Designing a nanobody against small ribosomal subunit protein bS18

The target, bS18 from Alphaproteobacteria (possibly one domain of it): MPKSLVFRKKSDPIEGKLIDYKNLELLKAYLTPRGKILPSRITGVTPKNQRRLATAIKRARYLGLLPYVRNNK

The starting nanobody and first reference, numbered sequentially like the target: QVQLQESGGGLVQPGGSLRLSCAASGFFRDFPLFRWYRQAPGEEREFVAFILSETDRKNYADSVKGRFTISRDNGKNTLYLQMNSLKPEDTAVYFCVAVSWSGNQSWGQGTQVTVSS

The predicted pose of the binder on its target:
Amino acid sequence: MPKSLVFRKKSDPIEGKLIDYKNLELLKAYLTPRGKILPSRITGVTPKNQRRLATAIKRARYLGLLPYVRNNK
Amino acid sequence: QVQLQESGGGLVQPGGSLRLSCAASGFFRDFPLFRWYRQAPGEEREFVAFILSETDRKNYADSVKGRFTISRDNGKNTLYLQMNSLKPEDTAVYFCVAVSWSGNQSWGQGTQVTVSS
């Protein structure tokens, strides 16, 4: 299979989903316990969808719907 | 490193159920994410579900949401996929995958699920 020019859309776990700041259950599935956004190398999200995901999470944080990254004791 | 072995596949009628198991050896808790993928003959691999190790949060492909449940048992180092209301389009080889913090993936050998009357 060609690797360089083909999106693996069926392998992308968030492809086709509504990536929106209000869809909190979806967004939470992509955060660490400390609230960091999981890297795409771990989740398998495509670069395009990772940018959309990050934007939605940052917007949710700004509106108080998701926490910012926290330090655990 | 981890070695994965799937089991529980087989032939089932439409509407039936199967539970897939993925036994892990080695450092099960060192992996942030576990996944199930499937691949039908002549098709690209398709995401089915993942589970996060630390939060237990889960995500499903729309095609299986409500019918499949991913879970794990840390005491037995085993990942599960409960498949209910099976359809012919669920026919595939199912793979479990452990993903390290570096992004390296450990794959099982796969188990065949066939849904046919």

All structures and binding outcomes here are computer predictions, not laboratory measurements.

With Thr55Trp in CDR2 and Gly103Glu in CDR3, is the binder predicted to hold the target more tightly or more loosely than the reference does? Far more loosely. In the reference, Thr55 rests against target Pro33 and Gly103 grazes target Arg41, but the new design has no reliable placement on the target. Either larger side chain could crowd its site, and their effects cannot be separated.

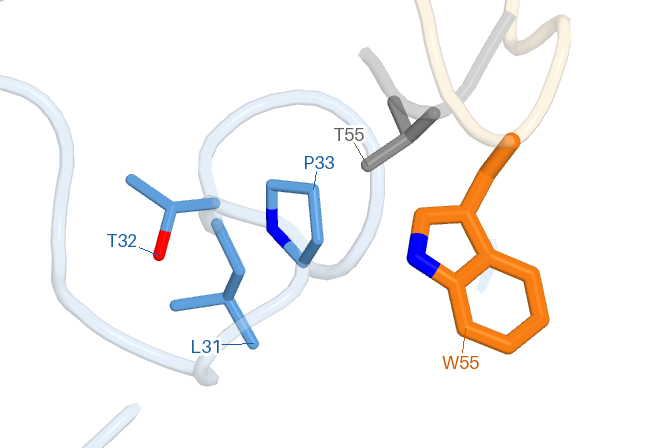
Thr55Trp near target Leu31, Thr32 and Pro33, with the old side chain gray, the new one orange and target residues blue. In every panel, a dashed line is a polar contact in that particular model; the text goes by what most predictions agree on, which may be fewer bonds.

Does Arg35Glu, in CDR1, make the binder less effective in the prediction? Yes, much less. Arg35 donates a hydrogen bond to the backbone of target Thr43, and with glutamate the binding position becomes uncertain. A carboxylate cannot donate that bond, and its negative charge may be unwelcome near backbone carbonyl oxygens.

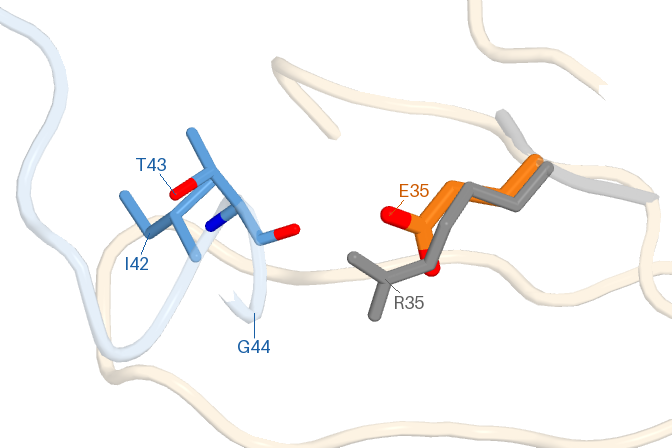
Arg35Glu near target Ile42, Thr43 and Gly44.

Do the CDR1 replacements Leu33Pro and Arg35Ser make a better predicted binder? No, a worse one, with no dependable binding arrangement. Leu33 lies against target Ile42 and Thr43, while Arg35 reaches the Thr43 backbone. Shortening both probably leaves this patch poorly covered, and proline may also distort the loop.

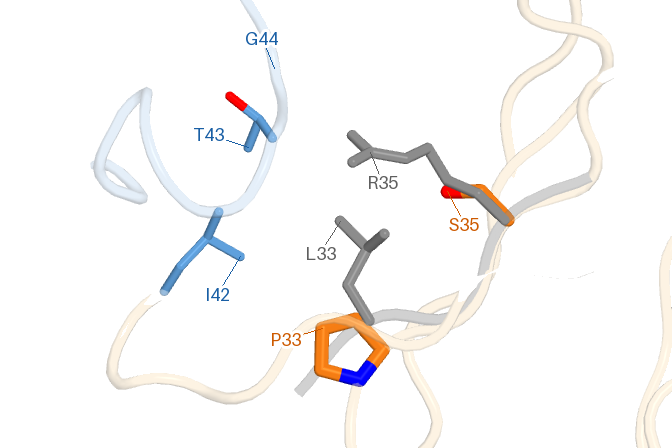
Leu33Pro and Arg35Ser, laid onto the reference pose, with target Ile42, Thr43 and Gly44.

Does a design with Thr55Asp in CDR2 and Ser100Asn in CDR3 gain or lose predicted affinity? It loses a great deal, and its position on the target is unresolved. Thr55 meets target Pro33, whereas Ser100 only brushes target Ile42. Aspartate seems a poor partner for a nonpolar proline ring, but Asn100 could also be responsible.

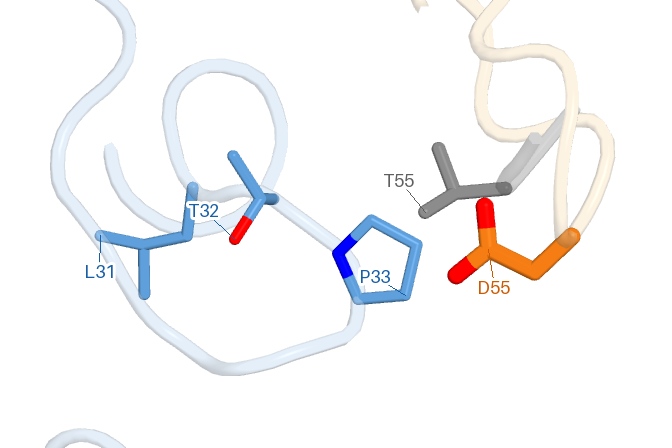
Thr55Asp near target Leu31, Thr32 and Pro33.

Is binding expected to tighten or loosen with Pro32Asn in CDR1 and Val99Pro in CDR3? It loosens greatly, and no convincing complex emerges. Pro32 and Val99 both press on target Ile42. Asparagine brings a polar group to this hydrophobic cluster, and exchanging prolines may reshape both loops, so either replacement could do the damage.

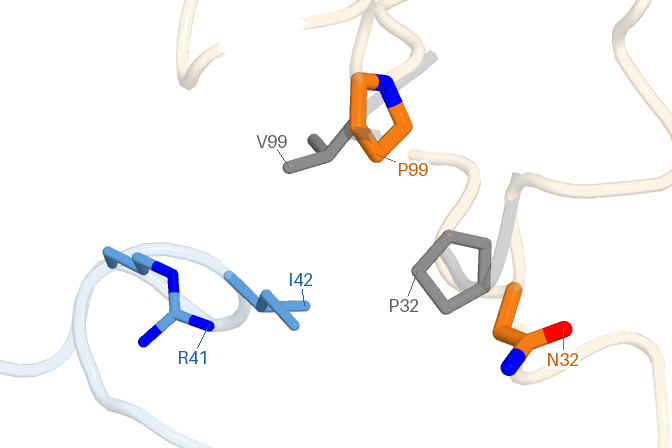
Pro32Asn and Val99Pro, laid onto the reference pose, with target Arg41 and Ile42.

Does Trp101Leu, in CDR3, reduce the binder's predicted effectiveness? Yes, sharply. Trp101 covers target Ile42 and hydrogen-bonds through its backbone to target Arg41; the leucine design cannot be placed with confidence. Leucine keeps the same backbone groups and is hydrophobic too, which suggests that the broad indole ring is what matters.

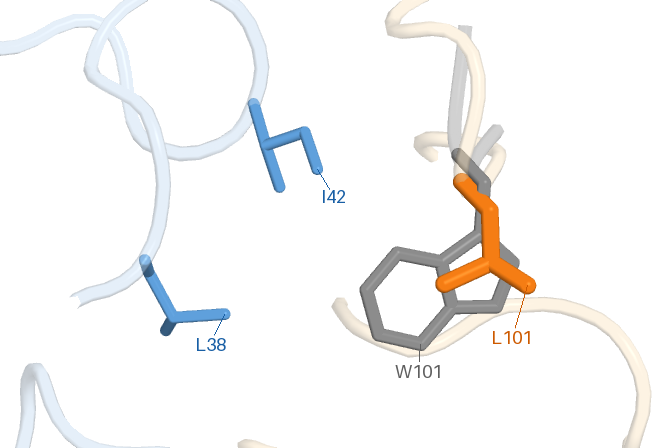
Trp101Leu near target Leu38 and Ile42.

Does Phe50Ile, in CDR2, improve predicted binding? No, it makes it far worse. Phe50 sits against target Pro13 and Tyr30, and with isoleucine the binder finds no well-defined position. A flat aromatic face suits proline and tyrosine rings, and a shorter, branched side chain probably cannot span the two.

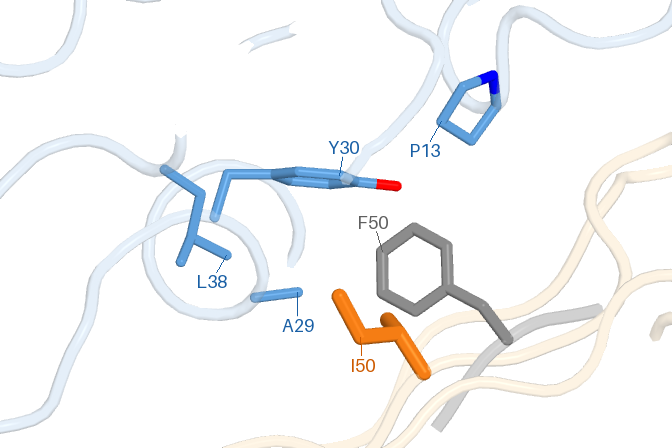
Phe50Ile near target Pro13, Ala29, Tyr30 and Leu38.

With Glu54Gly in CDR2 and Gln105Arg in CDR3, does computed affinity rise or fall? It rises, and this design becomes the reference. Glu54 leans on target Pro33, which glycine hardly reaches. Gln105 has no lasting contact, but the longer Arg105 hydrogen-bonds to the backbone of target Arg41. Binder Arg35 also gains a bond to the backbone of target Ser11. The added bonds are a plausible cause, though this pair alone cannot assign the credit.

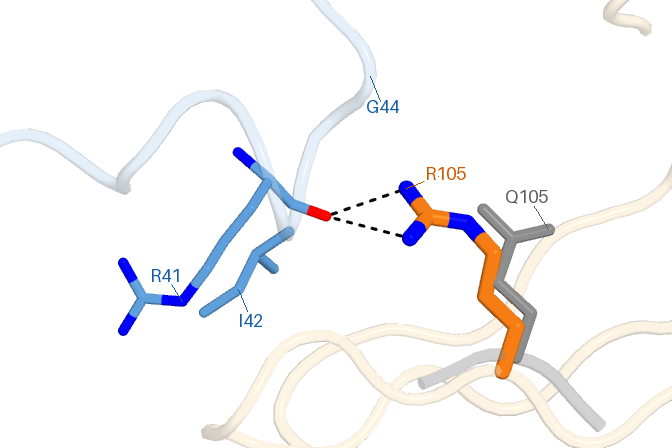
Gln105Arg near target Arg41, Ile42 and Gly44.

Do Leu52Val and Lys58Val, both in CDR2, give a tighter or looser predicted grip than the new reference? A looser one. Val52 still touches target Leu38, as leucine does, and position 58 still only skims target Ala29. Binder Arg57 gains hydrogen bonds to the backbone of target Leu31 and Thr32 and escapes the like charge of target Lys28, but loses a salt bridge to target Glu25. These mixed changes do not clearly explain the decline.

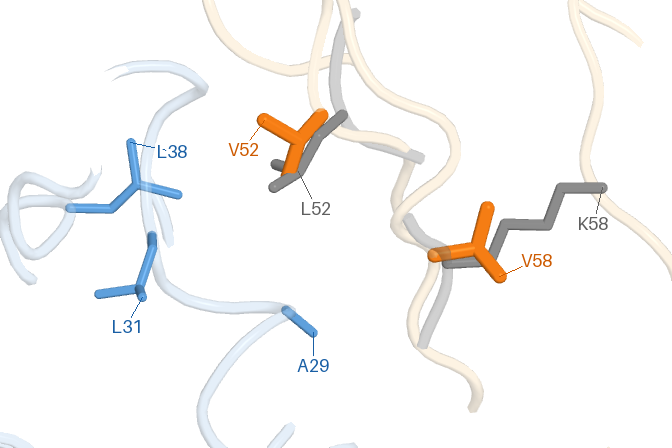
Leu52Val and Lys58Val with target Ala29, Leu31 and Leu38.

Is the binder expected to be less effective with Gly54Asn in CDR2? Yes, far less, and its placement becomes unreliable. Gly54 makes only glancing contact with target Pro33. Simple crowding is a doubtful explanation, since the larger glutamate fits here in the starting design. Asparagine may alter the loop's shape, but the contacts do not settle the matter.

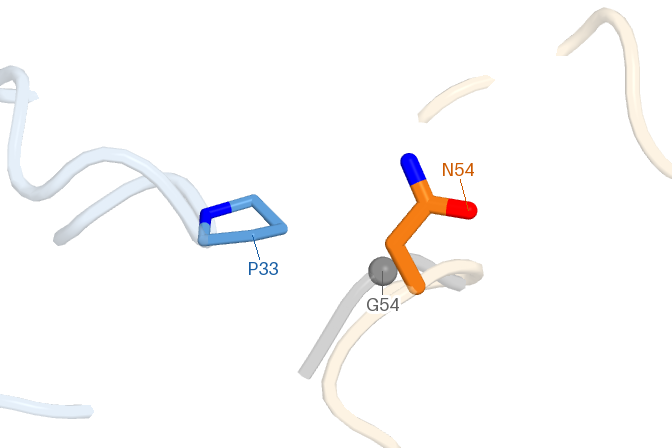
Gly54Asn near target Pro33.

Does Arg105Gln, which restores the original CDR3 residue while keeping Gly54, make a better binder in the prediction? No, a worse one. The hydrogen bond from position 105 to the backbone of target Arg41 disappears, as does the backbone bond from binder Ser102 to that residue. Binder Arg35 trades its bond to the backbone of target Ser11 for one to that of target Ile42. This single replacement isolates a benefit of Arg105, probably its reach as a hydrogen-bond donor, and the arginine stays.

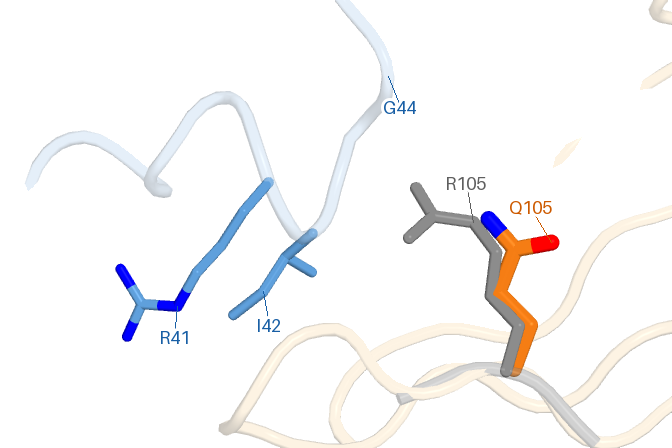
Arg105Gln near target Arg41, Ile42 and Gly44.

Does Arg35Phe, in CDR1, gain or lose predicted affinity? It gains, and Phe35 joins Gly54 and Arg105 in the reference. Arginine's hydrogen bonds to the backbone of target Ser11 and Thr43 give way to a ring lying against Thr43. Neither those bonds nor the positive charge is therefore essential. The site appears to welcome a large side chain, and phenylalanine may fill it without the cost of stripping water from a charge.

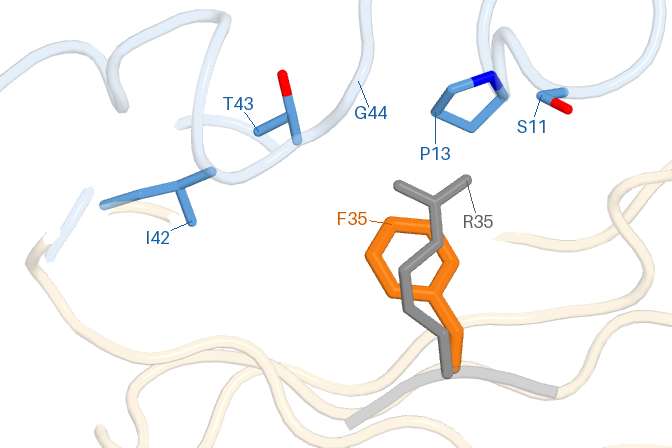
Arg35Phe near target Ser11, Pro13, Ile42, Thr43 and Gly44.

Is modelled binding tighter or looser with Phe35Glu in CDR1 and Gly103Ser in CDR3? Much looser, with no trustworthy fit to the target. The reference has Phe35 against target Thr43 and Gly103 just within reach of target Arg41 and Ile42. Glutamate at 35 is the likelier cause, since it is also damaging alone, but serine may contribute.

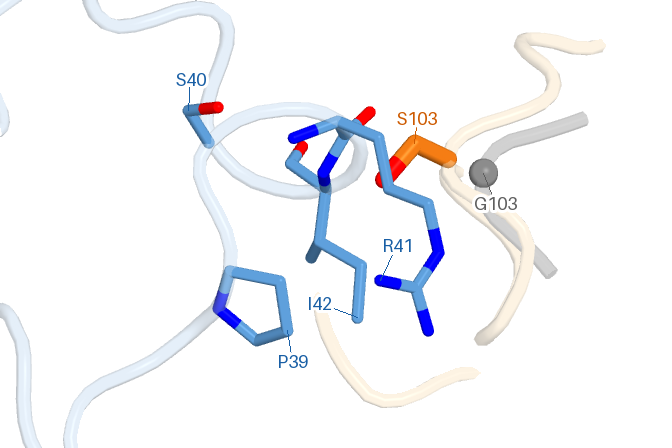
Gly103Ser, laid onto the reference pose, with target Pro39, Ser40, Arg41 and Ile42.

Does Leu33Phe, in CDR1, make the binder less effective by prediction? Yes, by a wide margin. Leucine contacts target Ile42 and Thr43, whereas phenylalanine keeps Ile42 and exchanges Thr43 for target Leu38. Binder Leu52 loses target Ala29 and Leu38, and binder Thr55 loses target Pro33, although binder Arg57 gains a bond to the backbone of target Leu31. The larger ring seems to push CDR2 out of place.

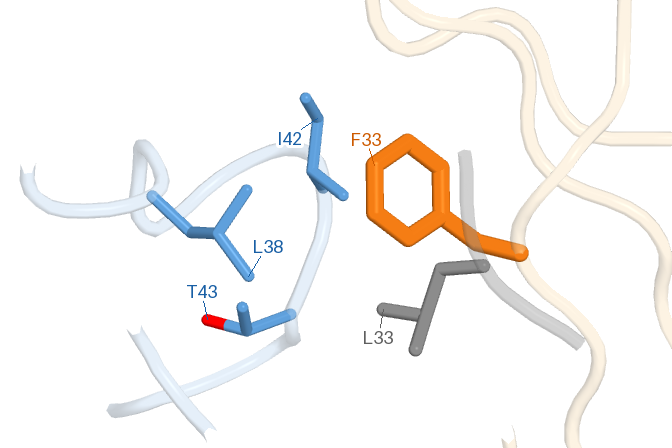
Leu33Phe near target Leu38, Ile42 and Thr43.

Is Asn59Asp, in CDR2, predicted to make a better binder? No, a worse one. Aspartate keeps the hydrogen bond to target Tyr30 and adds a salt bridge to target Lys17, but binder Asp62 loses its own bridge to that lysine. Binder Leu52 also loses target Ala29, while binder Arg57 moves away from target Lys28. The two aspartates probably compete for one partner, so the added charge brings no net gain.

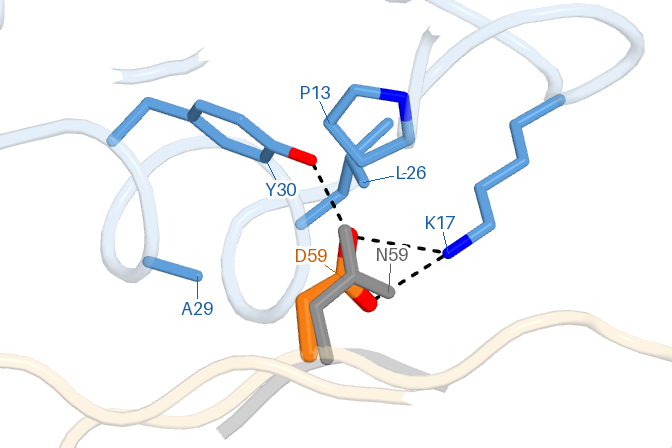
Asn59Asp near target Pro13, Lys17, Leu26, Ala29 and Tyr30.

Does Leu52Asn, in CDR2, raise or lower the expected affinity? It raises it greatly, and this design becomes the reference. Leucine nestles against target Ala29 and Leu38, while asparagine hydrogen-bonds to the backbone of target Ala29 and Leu31. Binder Leu33 and Trp101 now both contact Leu38. The amide apparently satisfies backbone groups that neither leucine nor valine can, while other side chains take over the hydrophobic work.

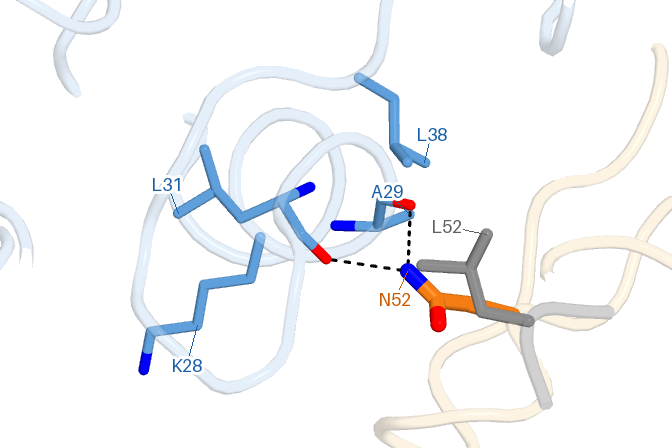
Leu52Asn near target Lys28, Ala29, Leu31 and Leu38.

The best design overall carries Arg35Phe, Leu52Asn, Glu54Gly and Gln105Arg. It is predicted to bind far better than the starting nanobody, and its interface is modelled with confidence.

Its sequence: QVQLQESGGGLVQPGGSLRLSCAASGFFRDFPLFFWYRQAPGEEREFVAFINSGTDRKNYADSVKGRFTISRDNGKNTLYLQMNSLKPEDTAVYFCVAVSWSGNRSWGQGTQVTVSS

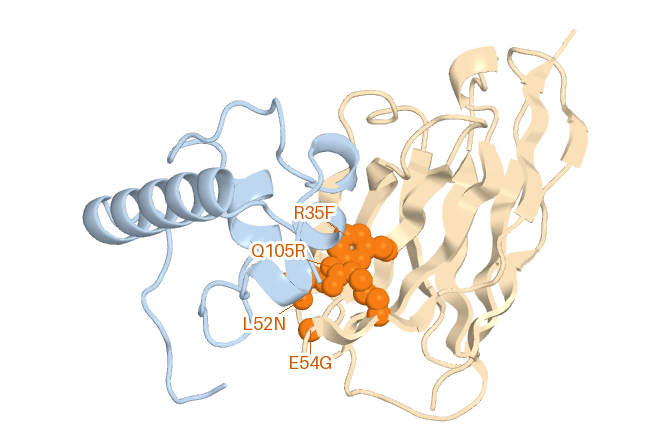
The whole final complex, with the target pale blue, the binder pale orange and side chains that differ from the start as orange spheres.

The predictions favor close-fitting nonpolar cover over target Leu38, Ile42 and Thr43, supplied by binder Pro32, Leu33, Phe35, Val99 and Trp101. Shape matters as well as hydrophobicity: they prefer leucine at 33, large rings at 35 and 101, and phenylalanine at 50 against target Pro13 and Tyr30. They also favor hydrogen-bond partners for the target's backbone, with Asn52 at target Ala29 and Leu31, and Arg105 at target Arg41 and Ile42. Neutral Asn59 suits target Tyr30. Framework contacts, including salt bridges from binder Glu43 to target Lys10 and from binder Asp62 to target Lys17, are present in both the starting and final designs, though no replacement tests them directly.

The predictions disfavor glutamate at binder position 35, aspartate at 59, phenylalanine at 33, asparagine at 54, and aliphatic substitutes for the rings at 50 and 101. Replacements at 32, 55, 58, 99, 100 and 103 appear only in pairs that fare worse, so the case for leaving those positions alone is less certain.